Scientist: An aspartate on a target helix meets both a tyrosine and a lysine of our nanobody. The target is a Rho termination factor-like N-terminal domain-containing protein from Micromonospora.

Its sequence is: MNGRDATADAVDRLATMASRAEGTAYLSPWPLRDLRELAAELGLRGVGALRKAELVERLVEHTIGYRLTSTALRRR

The starting nanobody is: QLQLVESGGGLVQPGGSLRLSCEASGFNFRILIDYWYRQAPGKQRELVAFITSRGRIKYADSVKGRFTISRDNAKNTVYLQMNSLRPEDTAIYYCAKIALVWGVLDKYWGKGTPVTVSS

Co-folded model of the target and the binder:
Amino acid sequence: MNGRDATADAVDRLATMASRAEGTAYLSPWPLRDLRELAAELGLRGVGALRKAELVERLVEHTIGYRLTSTALRRR
Amino acid sequence: QLQLVESGGGLVQPGGSLRLSCEASGFNFRILIDYWYRQAPGKQRELVAFITSRGRIKYADSVKGRFTISRDNAKNTVYLQMNSLRPEDTAIYYCAKIALVWGVLDKYWGKGTPVTVSS
């Protein structure tokens, strides 16, 4: 689709995903370069030396993992 | 705890204009993406436009050239300028924001502001 921003779409999906497993499956096919760009958009630092699997895990935990813990504390 | 409040909706004649606003309030937050969605009766909610903190913008084809999204970072407010309004733009308009709140990434929704375009 013309005009689609892959990074913005990814941030939206990670912000709304329900499980770490979904996040890992979503990000694992991405090229390492694109994962680093996503990390920069999210404000993650010090990721340049990470292997791809480690970076995917870091991204999933930073986005989905933290939210799952916070969501349990913010129940309405 | 991020609160989003939309304003600027109302009744307008075809060809008219409205400007919607959505202000975020809370502590320790950073907005990454601002969205406008709309939902007409009996239809699914659809994306109207978004703008990222880096300034990238996208519009739905149905509103391109008529609507303009913009942001005032100092006020934590996103705007939707709607020109050349048509009856098919009638909907409840929702702002949404993806934000880091206390470092946690999540998506937040406003309650919506109704827009009616009718003779």
């Amino acid at each position: 689709m013309n005009g689609r921003d892959a990074t913005a779409d990814a941030v939206d999906r990670l912000a709304t995903m329900a499980s770490r497993a979904e996040g890992t499956a979503y990000l694992s096919p991405w090229p390492l370069r694109d994962l680093r760009e996503l990390a920069a958009e999210l404000g993650l630092r010090g990721v340049g030396a990470l292997r791809k699997a480690e970076l995917v895990e870091r991204l999933v935990e930073h986005t989905i993992g933290y939210r799952l813990t916070s969501t349990a504390l913010r129940r309405r | 705890q991020l609160q989003l409040v939309e304003s600027g909706g109302g009744l307008v004649q075809p060809g008219g204009s409205l400007r919607l606003s959505c202000e975020a309030s809370g502590f320790n937050f950073r907005i990454l993406i601002d969205y406008w969605y709309r939902q007409a009766p009996g239809k699914q909610r659809e994306l109207v436009a978004f703008i990222t903190s880096r300034g990238r913008i996208k519009y739905a084809d149905s509103v391109k050239g008529r609507f303009t999204i913009s942001r005032d970072n100092a006020k934590n407010t996103v705007y939707l300028q709607m020109n050349s309004l048509r009856p098919e733009d009638t909907a409840i308009y929702y702002c949404a924001k993806i934000a880091l709140v206390w470092g946690v990434l999540d998506k937040y929704w406003g309650k919506g502001t109704p827009v009616t375009v009718s003779s």

How do they fit together?

Colleague: All structures and binding changes here come from computation, not measurement. Numbering runs sequentially along each chain, with no antibody scheme. That aspartate is Asp12, which hydrogen-bonds to binder Tyr35 and forms a salt bridge with binder Lys107. The target also offers a nonpolar patch around Ala8, Val11 and Ala15, acidic Asp5 and Glu41, and a helix bearing Tyr66, Arg67 and Ser70.

Scientist: What does I98Y/L100S do in the binder's CDR3?

Colleague: It ranks far lower. Ile98 lies against target Val11, Asp12 and Ala15, while Leu100 grazes target Leu42. The variant cannot be placed reliably, so crowding by tyrosine is only a possible explanation.

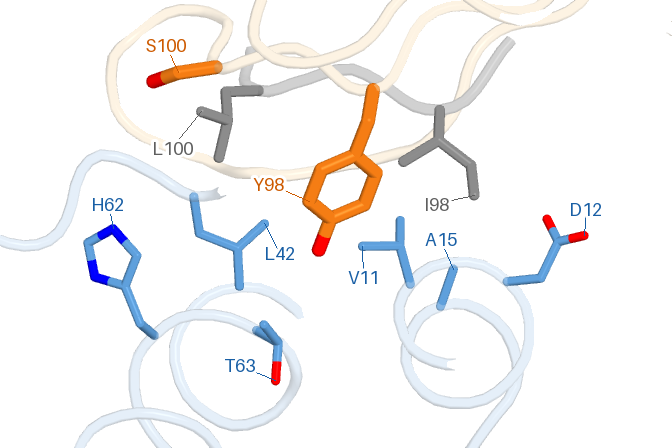
I98Y/L100S near target Val11, Asp12, Ala15 and Leu42, with old side chains gray, new ones orange and target residues blue. Here and below, any dashes link polar atoms that lie close in one sampled model; some don't hold up in repeat predictions, and the text doesn't count them.

Scientist: And I98L/V104Y, in the same loop?

Colleague: Computed binding goes down sharply. Val104 normally rests on target Tyr66, Arg67 and Ser70, and no dependable arrangement emerges after the edits. Tyrosine may be too large there, or leucine's different branching may fit position 98 poorly.

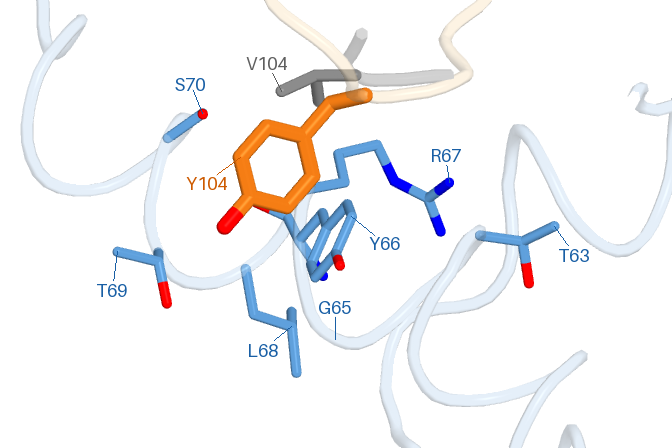
V104Y overlaid on the earlier pose, beside target Tyr66, Arg67 and Ser70.

Scientist: What about F50I/I98V, spanning CDR2 and CDR3?

Colleague: It ranks higher and becomes the working design. Ile50 gives up phenylalanine's contact with target Ala8, and Val98 keeps only target Ala15. However, binder Leu32 and Ile33 gain packing on target Val11 and Asp12 respectively, and binder Arg30 hydrogen-bonds to the backbone of target Glu41. Smaller side chains may let CDR1 settle closer, though neither edit can be credited alone.

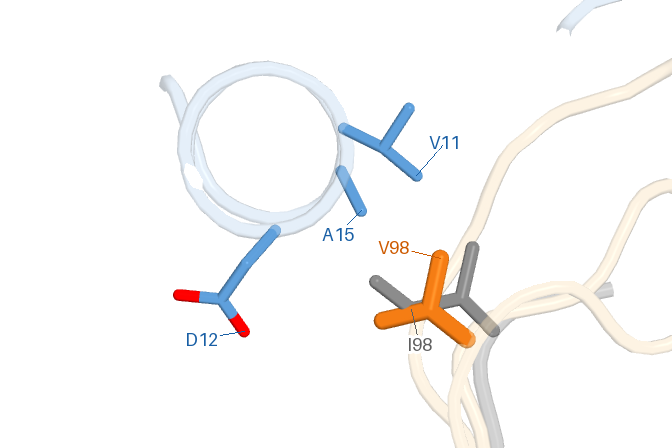
I98V beside target Val11, Asp12 and Ala15.

Scientist: How does R56S/K107H fare?

Colleague: It is predicted to bind much worse. The edits remove CDR2 Arg56, which lies against target Asp5, and CDR3 Lys107, which pairs with target Asp12 and touches Thr16. There is no trustworthy pose, but shorter, largely neutral replacements plausibly suit these acids poorly.

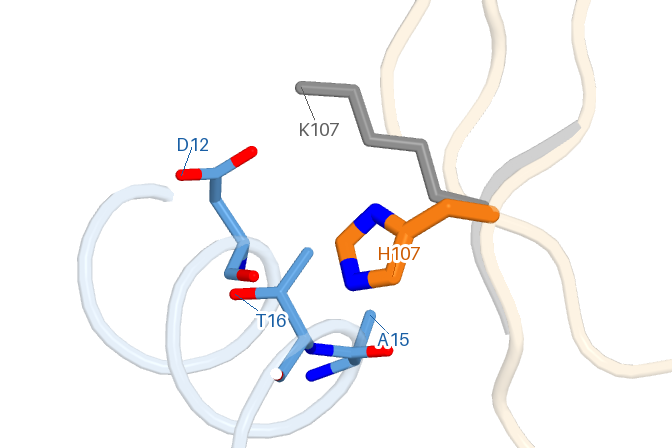
K107H superimposed on the earlier pose, near target Asp12, Ala15 and Thr16.

Scientist: The next step is Y35N/V104T, in CDR1 and CDR3.

Colleague: The modelled interface deteriorates badly. Asn35 scarcely reaches target Asp12, losing tyrosine's hydrogen bond and packing. Thr104 retains only Arg67 on its target helix, and binder Val98 shifts from target Ala15 to Asp12. Asparagine can donate hydrogen bonds, but seems too short here.

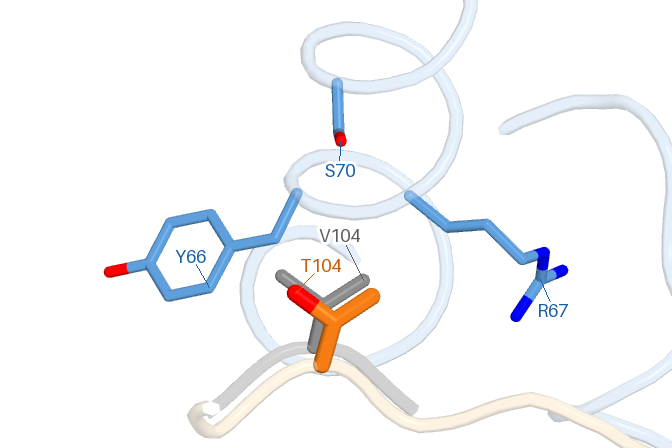
V104T with target Tyr66, Arg67 and Ser70.

Scientist: What happens with R30A/L32I in CDR1?

Colleague: Predicted affinity increases, and both edits are kept. Ala30 loses the backbone hydrogen bond to target Glu41, and Ile32 only brushes target Val11, where leucine packed. Those losses don't explain the gain, but changes elsewhere might: binder Arg56 now forms a salt bridge with Glu41, binder Arg54 leans on that same glutamate, and binder Leu47 meets target Met1.

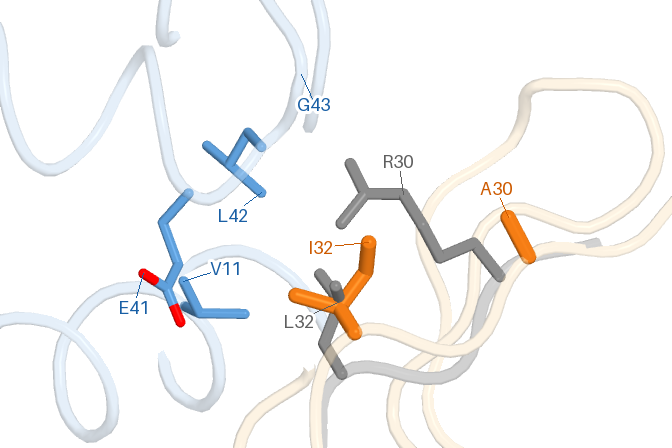
R30A/L32I near target Val11, Glu41 and Leu42.

Scientist: And Y59V/V104W?

Colleague: That pair ranks far below the working design. In CDR2, Val59 loses tyrosine's faint contact with target Met1 and Asn2. Trp104 reaches target Tyr66, Ser70 and Arg74 but leaves Arg67, which also loses its contact with binder Asp106. The bulky ring may displace this stretch of CDR3.

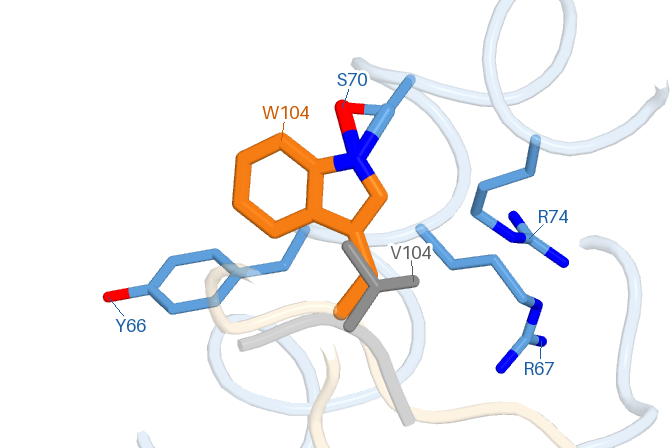
V104W among target Tyr66, Arg67, Ser70 and Arg74.

Scientist: What comes of replacing two lysines, with K58Y/K107R?

Colleague: Computed binding drops steeply. In CDR2, Lys58 hydrogen-bonds to the backbone of target Gly3 and touches Asp5, whereas Tyr58 rests on target Arg4. Arg107 keeps the salt bridge to target Asp12 but loses Thr16, and binder Tyr35 loses its hydrogen bond to Asp12. Preserving charge may not preserve the geometry around that aspartate.

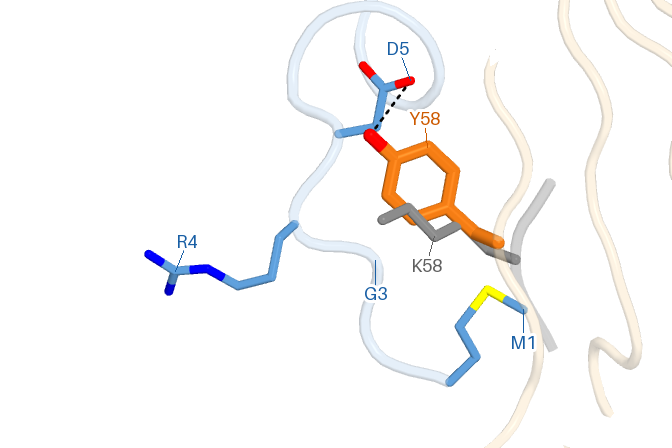
K58Y beside target Gly3, Arg4 and Asp5.

Scientist: How about I50F/R54K in CDR2?

Colleague: The modelled interface improves, making this the working design. The restored Phe50 covers target Asp5 and Ala8, where isoleucine only skimmed Ala8. Lys54 stays against target Glu41 without arginine's salt bridge. The ring may fill space usefully, but removing it was also part of an earlier improvement, so its own contribution is uncertain.

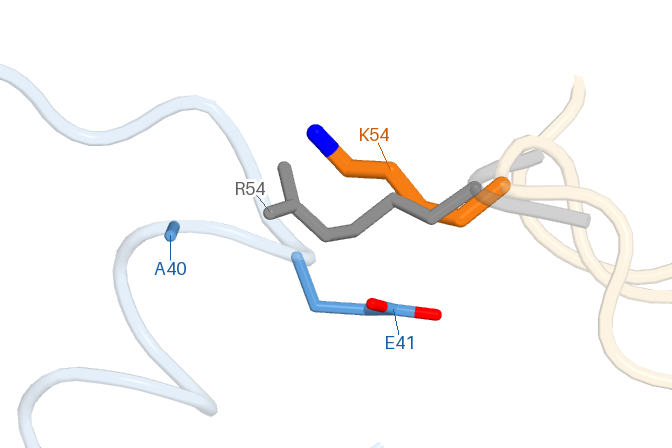
R54K next to target Ala40 and Glu41.

Scientist: What does K54V/G103M give?

Colleague: A large decrease in predicted affinity. Val54 hardly reaches target Glu41, while Met103 in CDR3 just grazes target Tyr66, as glycine did. Binder Phe50 leaves target Asp5, and binder Arg56 comes close to target Arg4, where like charges may repel.

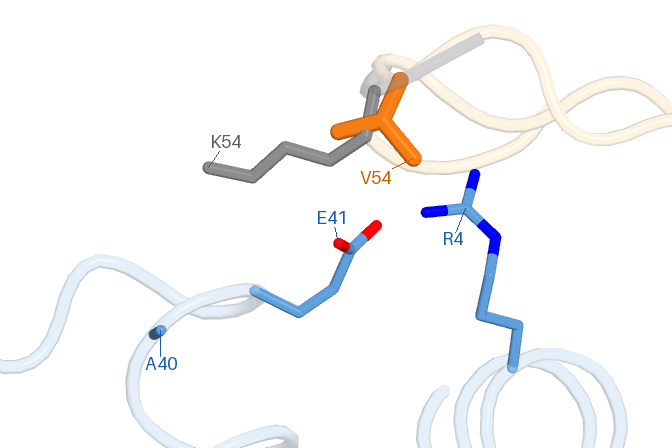
K54V with target Arg4, Ala40 and Glu41.

Scientist: And R56N/L105G?

Colleague: It ranks much lower. Arg56 bridges target Asp5 and Glu41. Leu105, in CDR3, nestles among target Leu14, Ala15, Leu42 and Thr63, with its backbone hydrogen-bonded to Arg67. The variant has no reliable placement, but asparagine removes a charge, and glycine would probably empty that pocket and loosen the loop.

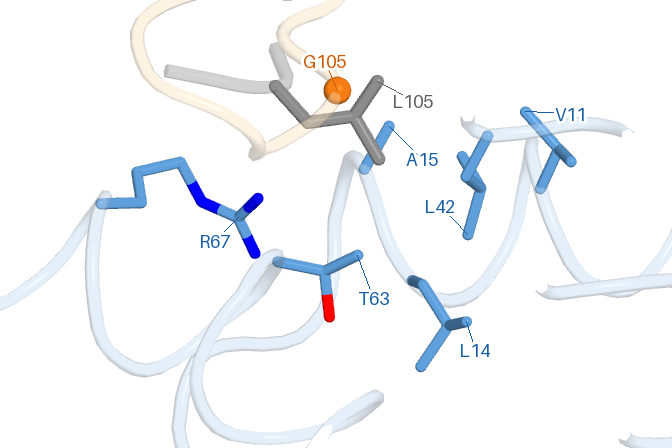
L105G laid onto the earlier pose, among target Leu14, Ala15, Leu42, Thr63 and Arg67.

Scientist: What about two tyrosines, I33Y/G103Y?

Colleague: The variant is predicted to bind worse. In CDR1, Tyr33 keeps isoleucine's contacts with target Ala8 and Val11 and adds a hydrogen bond to Glu41. Tyr103 remains marginal at target Tyr66. Meanwhile, binder Tyr35 loses its hold on target Asp12, so the new bond may come at the expense of a more useful one.

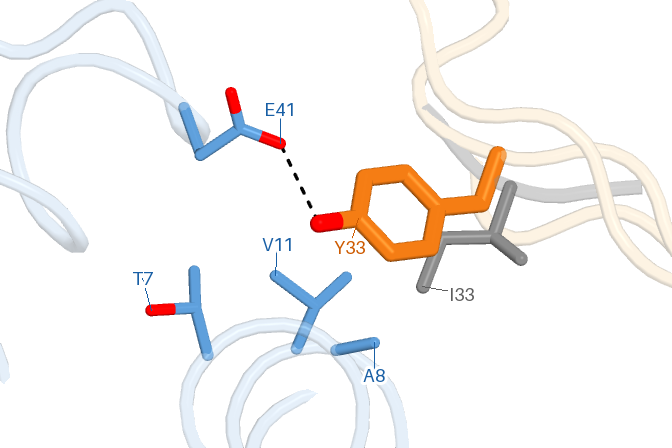
I33Y near target Ala8, Val11 and Glu41.

Scientist: How do R56S/V104T behave together?

Colleague: Computed binding goes down a long way. Ser56 touches target Arg4 in place of arginine's salt bridges to Asp5 and Glu41. Thr104 contacts target Tyr66 and Arg67 and hydrogen-bonds to Ser70, where valine simply packed. That bond apparently cannot offset the losses, which include binder Val98's contact with target Val11.

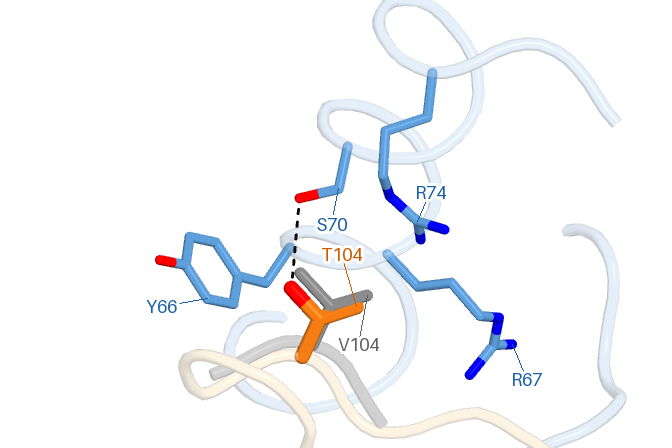
V104T beside target Tyr66, Arg67, Ser70 and Arg74.

Scientist: What is the outcome of T52R/V104F?

Colleague: The modelled interface deteriorates greatly. In CDR2, Thr52 hardly engages the target, whereas Arg52 forms salt bridges with its Asp5 and Glu41. Yet binder Arg56 loses its own bridge to Glu41, and Phe104 trades target Arg67 for Tyr66. The binder's arginines may compete, or the ring may fit poorly.

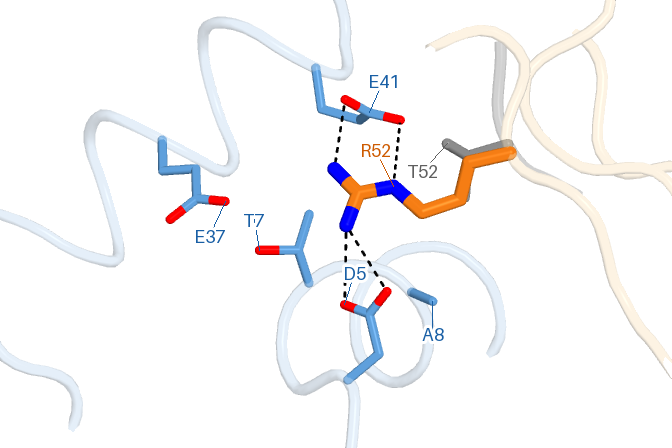
T52R among target Asp5, Thr7, Ala8 and Glu41.

Scientist: And R56N/D106Y?

Colleague: Predicted affinity decreases sharply. In CDR3, Tyr106 keeps aspartate's contact with target Arg67 and adds a hydrogen bond to Ser70. Asn56 moves to target Arg4, with the bridges to Asp5 and Glu41 gone. Both edits remove a charge that complements the target, which may explain the fall.

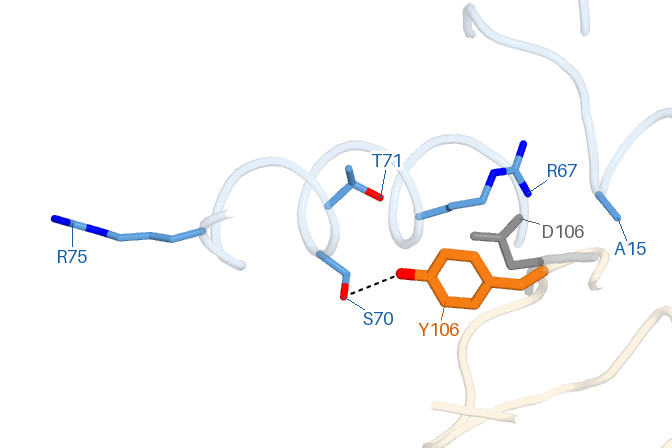
D106Y near target Arg67, Ser70 and Arg75.

Scientist: What does V98Y/D106Q do?

Colleague: It ranks far lower. Val98 sits against target Val11 and Ala15, and Asp106 against target Arg67, but their replacements cannot be positioned with confidence. As with the earlier Tyr98 variant, crowding is plausible, though the accompanying edit could contribute.

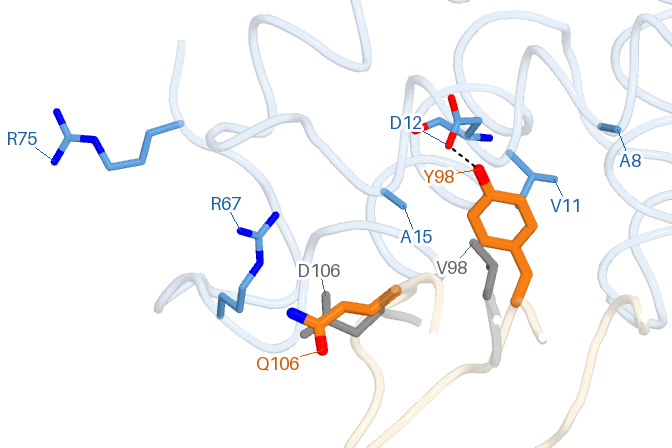
V98Y/D106Q with target Val11, Asp12, Ala15 and Arg67.

Scientist: Which design ranks highest overall?

Colleague: The one carrying R30A/L32I/R54K/I98V, with position 50 back at phenylalanine. It is predicted to bind far better than the start, and its interface is modelled with confidence.

Its sequence is: QLQLVESGGGLVQPGGSLRLSCEASGFNFAIIIDYWYRQAPGKQRELVAFITSKGRIKYADSVKGRFTISRDNAKNTVYLQMNSLRPEDTAIYYCAKVALVWGVLDKYWGKGTPVTVSS

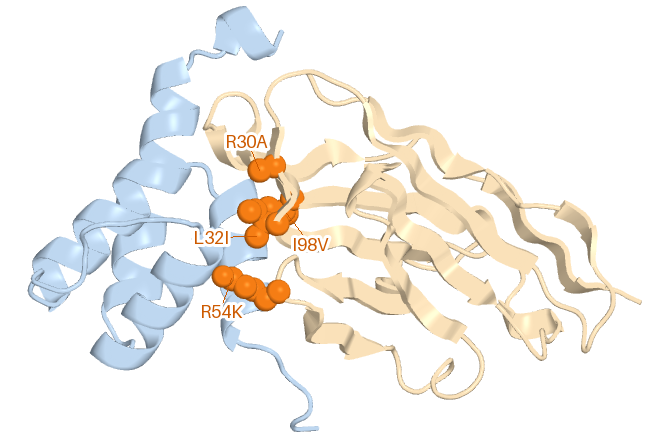
The whole final complex, with the target pale blue, the binder pale orange and side chains differing from the start as orange spheres.

Scientist: So what does this target want from a binder?

Colleague: The edits come in pairs, so preferences at single positions are inferences. The predictions favor a nonpolar center: binder Ile33 and a compact Val98 over target Ala8, Val11 and Ala15, binder Phe50 alongside, and binder Leu105 in the pocket by target Leu14 and Leu42.

Around it, they favor long side chains that reach the target's acids: Tyr35 and Lys107 for Asp12, Arg56 for Asp5 and Glu41, and Lys54 beside Glu41. Against target Arg67, they favor the binder's small, nonpolar Val104 and acidic Asp106.

They disfavor variants with aromatic rings at binder positions 33, 98 or 104, short neutral residues at 56, or glycine at 105. An added hydrogen bond or salt bridge is no assurance of better predicted binding when existing contacts are lost along with it.